Side-chain substitutions in a minibinder against a Streptomyces protein

The starting design is a 64-residue, three-helix minibinder that lays its third helix across a largely helical surface of its target, a maleylpyruvate isomerase N-terminal domain-containing protein from Streptomyces. Every structure and binding outcome here comes from computation, and none from measurement.

Target: MDCGVPRELLDDLTAEFDSLRTLVPSGTNLRLPTPAVGWDVGAGVSHLIGCDLLAEEAVGAPGEFRRARPATDVGPAELLEGHITARKDLPMERLRQEWADAFAAMLRAFTSSRREQRVPWFGRR

Starting design: MKSEKEKEFKEMLNIPSPDEEENEQFKKLVKEALKDYEKTDNEAVIIAKLAYKVLKNYIELMKK

Structure prediction before any mutation:
């Protein structure tokens, strides 16, 4: 039985995750600023955690995707900022674990999706 | 249609760009991501992969 997401894309995504984990090893100072103004390394990782979790919810409960967010009915920018704020004080070890957990959850959702289903982000065009 | 998807991706990712050159790199990454629509209709996987590539680009810039 084929999952809805082609294996090539899942392999690409996994390779990107692994590559980025190597670039942000456990000894990385989370407070280093990035080229994304106002973001340090920790904020960037927390943003990806948010993206992973939103992707999981979009696949797992597409009709409720917009209602599963921690904030009110706001756009994706404010929702993702909430994930950054929620994790700003986590030590690196905890942050990397939550990141791995979120990625695994997203990957499981993608492997369970059906080929014929459309999975929109936020239900908008 | 690609212009509408670029705007959606930029809004959804909410990753600030430091200058116009980085905005051009973002556009390049979006073009690559849009090719994935030939393989799937699952926007969640397309957006997630793009988010990883954009942050990776920024982390690589920090190390140079």
């Amino acid at each position: 039985m084929d999952c809805g997401v082609p294996r090539e894309l899942l392999d690409d995504l996994t390779a990107e995750f692994d590559s980025l984990r190597t670039l942000v090893p456990s000894g990385t100072n989370l407070r280093l600023p990035t080229p994304a103004v106002g973001w340090d390394v920790g904020a960037g990782v927390s943003h990806l955690i948010g993206c992973d979790l939103l992707a999981e919810e979009a696949v797992g409960a597409p009709g409720e995707f917009r209602r599963a967010r921690p904030a009110t009915d706001v756009g994706p920018a404010e929702l993702l900022e909430g994930h950054i704020t929620a994790r700003k004080d986590l030590p690196m070890e905890r942050l990397r674990q939550e990141w791995a957990d979120a990625f695994a959850a997203m990957l499981r959702a993608f492997t369970s999706s059906r080929r014929e289903q459309r999975v929109p982000w936020f239900g908008r065009r | 249609m690609k212009s509408e998807k670029e705007k959606e991706f930029k809004e959804m990712l909410n990753i600030p760009s430091p200058d116009e050159e980085e905005n051009e790199q973002f556009k390049k990454l979006v073009k690559e991501a849009l090719k994935d629509y030939e393989k799937t209709d699952n926007e969640a996987v397309i957006i997630a992969k793009l988010a990883y590539k954009v942050l990776k680009n920024y982390i690589e810039l920090m190390k140079k």

Along helix 3, binder Y52 sits among target F17, L20, L48 and F103, while binder K49 and K56 pair with target D12 and E16. The loop after helix 1 lies against target A36, W39 and H47, and the loop before helix 3 meets target V5, E8 and L9.

1. Y58→D replaces a helix 3 tyrosine resting on target P35 and A36. The predicted interface is plausibly as stable as before. Aspartate keeps P35 and loses A36, suggesting that the ring contributes little.

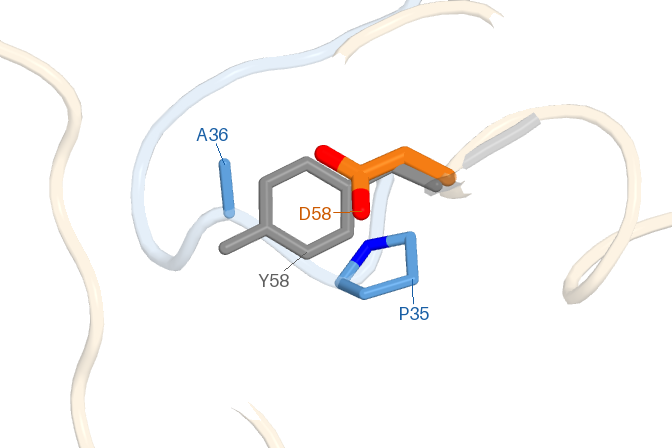
Y58→D beside target P35 and A36, with the old side chain gray, the new one orange and target residues blue. In every panel, a dashed line is a polar contact in that particular model; a bond that most other predictions lack is treated as absent in the text.

2. N42→V and E43→W alter the entrance to helix 3, where N42 touches target V5 and V119, and E43 hydrogen-bonds to the backbone of target V119 and W121. Introducing them brings a decline in predicted binding. Valine adds target G4 and F110, while tryptophan trades the hydrogen bonds for contact with target R124. That trade may be the cost, though neither substitution is tested alone.

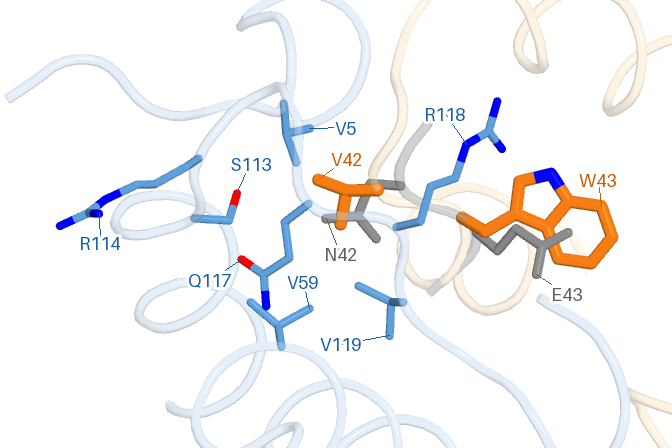
N42→V and E43→W with target V5, V59 and V119.

3. E8→K reverses a helix 1 charge that only grazes target R124 and R125. In silico, it should not appreciably alter affinity. The lysine finds no lasting partner, so the position is probably too peripheral to matter much.

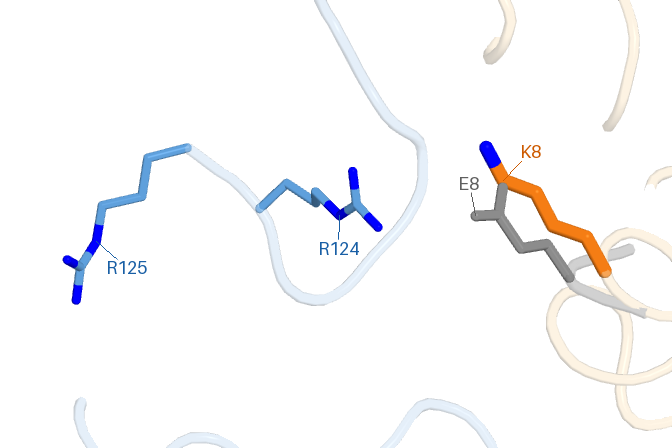
E8→K with target R124 and R125.

4. I47→L and A48→I change helix 3 neighbors that touch target W121 and M106, respectively. The computed verdict on binding is neutral. Leucine retains W121, and isoleucine additionally reaches target L13, C51 and F110. There seems to be room for more hydrophobic bulk, without evident reward.

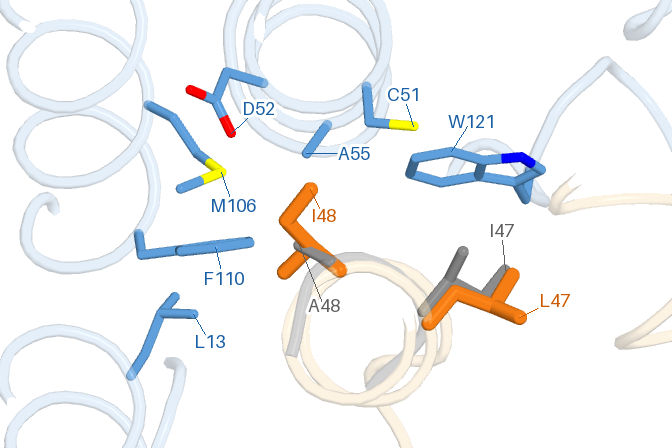
I47→L and A48→I with target L13, C51, M106, F110 and W121.

5. N14→L and K39→I replace two loop residues: N14 touches target A77, while K39 lies against target L9 and forms a salt bridge with target E8. Predicted association is on par with the working design. The binder shifts, with L14 skimming target H47 and I39 meeting target W121 and the backbone of V119. New contacts around W121 may offset those surrendered.

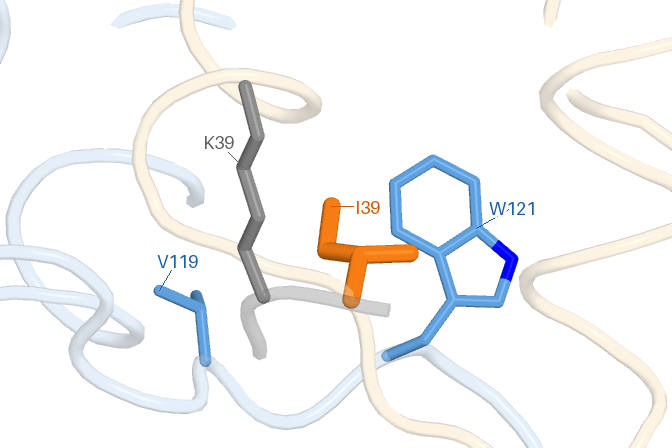
K39→I with target V119 and W121, the old binder laid onto the new pose.

6. Y52→R removes the helix 3 tyrosine that fills a hydrophobic pocket and hydrogen-bonds to target D52 and W99. The modelled grip stays about as it was. Arginine loses target F17 and W99 but still lies along L20, L48 and F103, and its salt bridge with target D52 plausibly compensates.

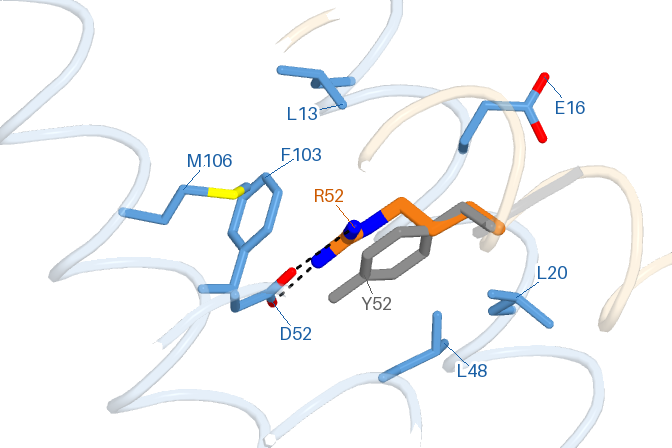
Y52→R with target L20, L48, D52 and F103.

7. K49→D replaces a helix 3 lysine that pairs with target D12 and touches target L13. The interface is predicted to be about as stable as before. Aspartate puts like charges close together, but binder K53 takes up a salt bridge with D12, which may cushion the reversal.

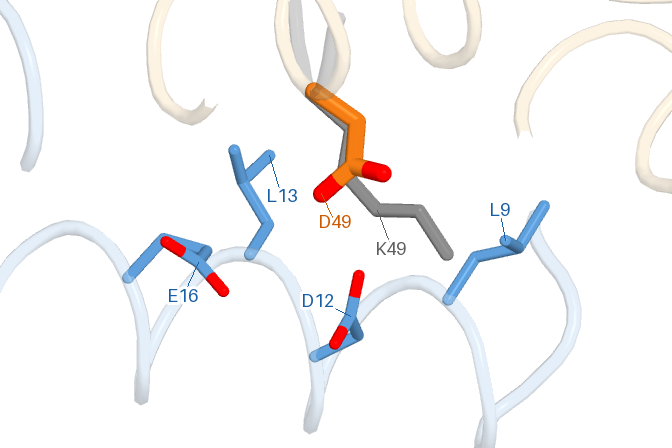
K49→D with target D12, L13 and E16.

8. L13→Q changes a helix 1 residue whose backbone hydrogen-bonds to target H47, and Y52→F removes the hydroxyl bonded to target D52 and W99. Together they bring no real shift in predicted binding. Glutamine makes only glancing contact, while phenylalanine stays among target F17, L48 and F103. Filling the pocket appears to suffice without the hydroxyl.

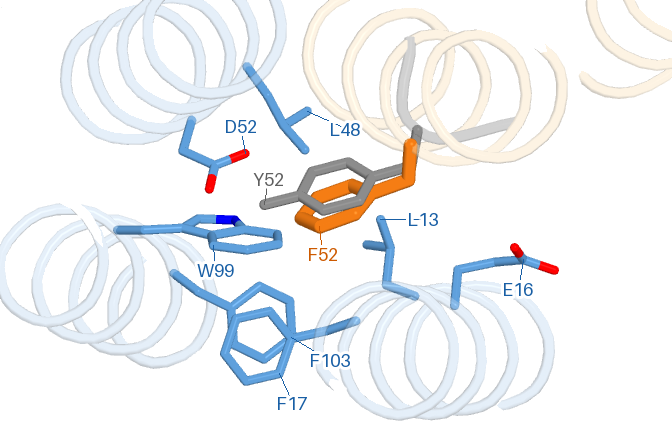
Y52→F with target F17, L48, D52, W99 and F103.

9. K39→M removes the loop lysine paired with target E8, and A44→M enlarges a helix 3 alanine facing target A55, F110 and W121. In silico, the pair should lower affinity greatly. The binder moves: M39 meets target V119 and W121, M44 adds target A58 and V119, and contacts with target H47 and A77 are lost. Either methionine might drive this rearrangement.

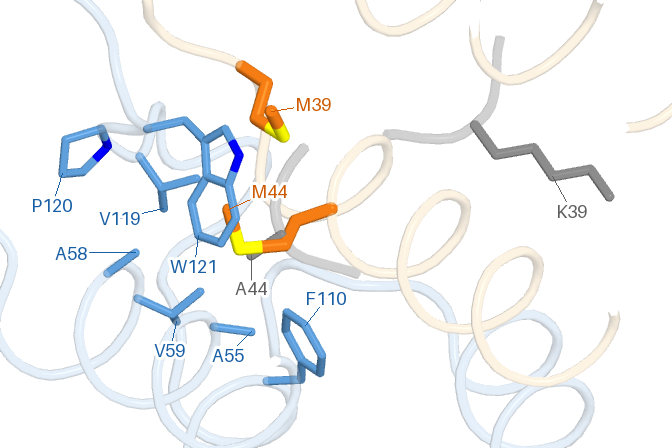
K39→M and A44→M with target A55, A58, F110, V119 and W121.

10. K39→M now comes alone, again replacing the lysine beside target E8 and L9. The computed call is strongly unfavorable, so this substitution suffices for a large loss. Methionine again moves to target V119 and W121, while binder L13, N14 and P16 lose their contacts with target H47, A77 and A36. Because isoleucine was tolerated alongside N14→L, the particular pose adopted may matter more than the missing salt bridge.

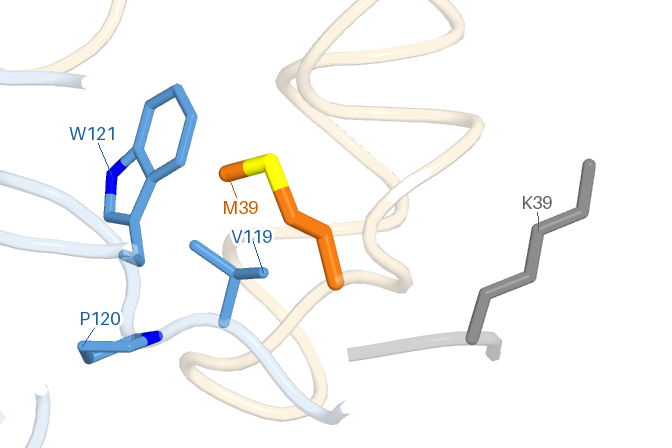
K39→M with target V119, P120 and W121, the old binder superposed on the new pose.

11. S17→F replaces a serine in the loop after helix 1 that has no persistent target contact. Predicted association is favored over the working design, and the substitution is carried forward. Phenylalanine only brushes target V37, while elsewhere binder E43 gains packing against target W121 and binder A44 a backbone hydrogen bond with target V119. The local contacts do not explain the gain.

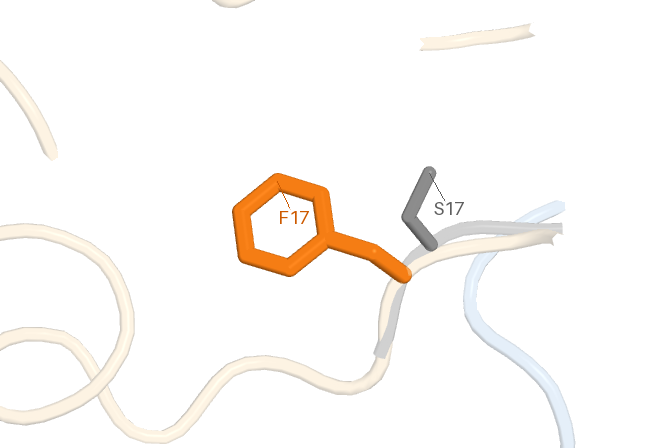
S17→F, with no target residue near enough to be drawn.

12. A44→L and K63→E alter opposite ends of helix 3, where A44 faces target A55, F110 and W121, and K63 rests on target L23. The modelled grip loosens. Leucine exchanges target A55 for A58 and V59 and loses the backbone bond to target V119, while glutamate scarcely reaches L23. Crowding at position 44 is plausible, but the two effects cannot be separated.

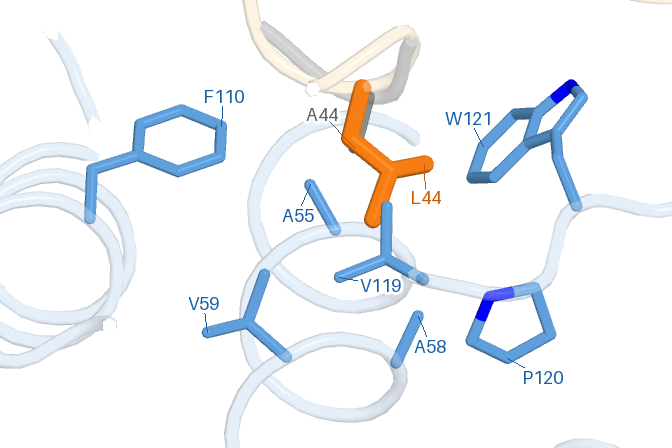
A44→L with target A55, A58, V59, F110, V119 and W121.

13. M12→W changes a helix 1 residue touching target W121 and R124, and P16→M a loop proline lying on target A36, V37 and W39. The predicted interface is plausibly less stable. Tryptophan meets target P76, W121 and F122, while methionine turns to target H47, L80 and W121. The loop loses contact with target W39, perhaps because proline's rigidity held it there, although the larger tryptophan could also contribute.

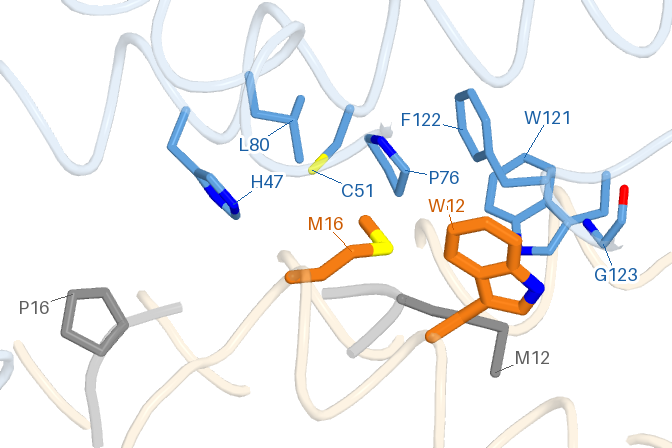
M12→W and P16→M with target H47, P76, L80, W121 and F122.

14. D36→K and D41→N remove two acids, one on helix 2 against target L9, the other in the next loop just within reach of target V119. Introducing them improves predicted binding, and both join the working design. K36 forms a salt bridge with target D12, binder Y37 gains a hydrogen bond to the same residue, and N41 merely grazes target Q117. A better charge match to this acidic helix is the likely reason, though the credit belongs to the pair.

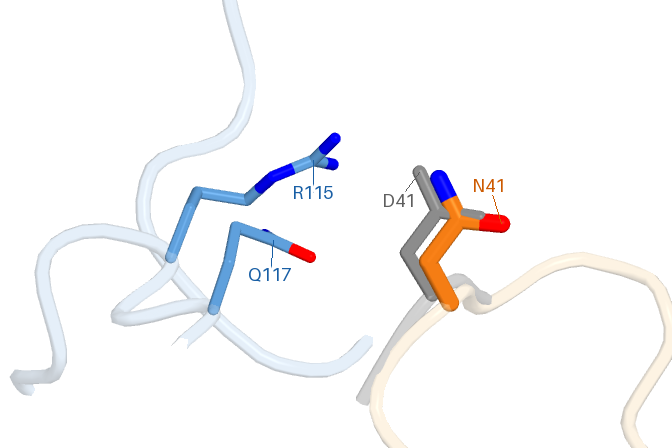
D41→N with target R115 and Q117.

15. I47→F and L55→F put rings on helix 3, where I47 touches target W121 and L55 fits against target L20, G44, V45 and L48. In silico, they should lower affinity. F47 adds target C51 and L54, F55 keeps the same neighbors, and binder P16 loses a backbone bond to target V37. One or both rings may be too bulky for sites that aliphatic side chains already fill.

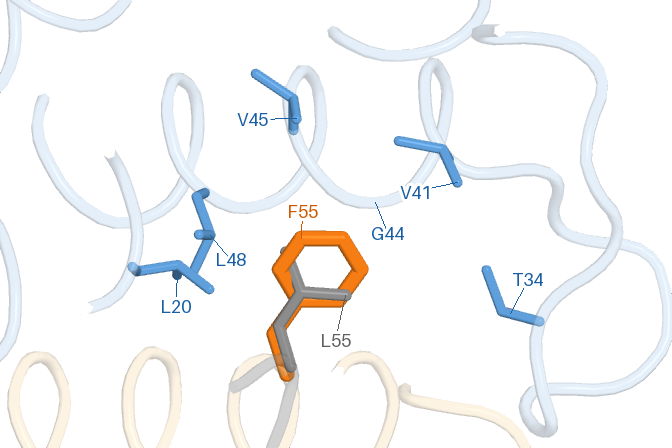
L55→F with target L20, G44, V45 and L48.

16. P18→G and N42→L change loop residues touching target P35 and V5, respectively. The computed verdict is strongly unfavorable. Glycine holds no steady contact, leucine adds target P6, and the binder shifts, giving up contacts with target H47 and A77. Greater loop flexibility may be responsible, but so may position 42, since both trials placing a hydrophobic residue there fare worse.

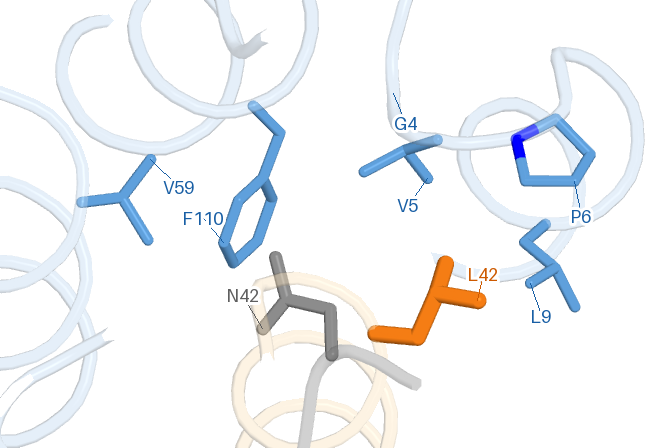
N42→L with target V5, P6, L9 and F110.

The best design carries S17→F, D36→K and D41→N. Its interface is modelled with confidence, and it is predicted to bind far better than the starting design.

Final design: MKSEKEKEFKEMLNIPFPDEEENEQFKKLVKEALKKYEKTNNEAVIIAKLAYKVLKNYIELMKK

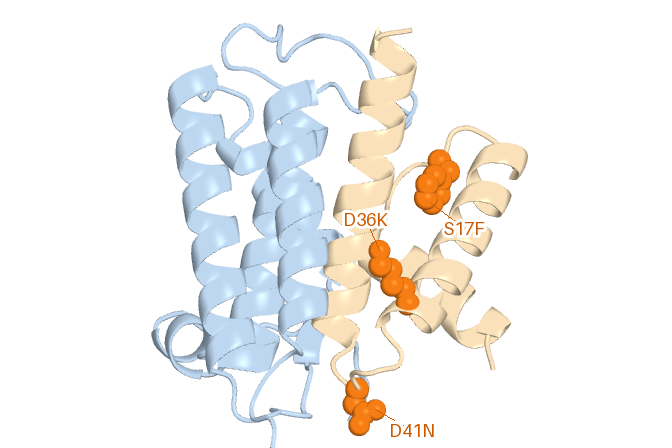
The final complex, with the target pale blue, the binder pale orange and the side chains that differ from the start as orange spheres.

The predictions favor a binder whose third helix carries the hydrophobic interface: a small A44, aliphatic I47 and L55, and I59 and M62 covering target L20 to P35. Binder position 52 accepts tyrosine, phenylalanine or arginine, all large enough to occupy its pocket. Lysines at binder positions 36, 39, 49 and 56 complement target E8, D12 and E16, although the charge at 49 is dispensable. The preferred loop after helix 1 has phenylalanine at 17, between prolines that rest on target P35 to W39. The clearest change to avoid is methionine at binder position 39. On the weaker evidence of paired substitutions, the predictions also discourage replacing those prolines, making position 42 hydrophobic, or adding bulk at 12, 43, 44, 47 and 55.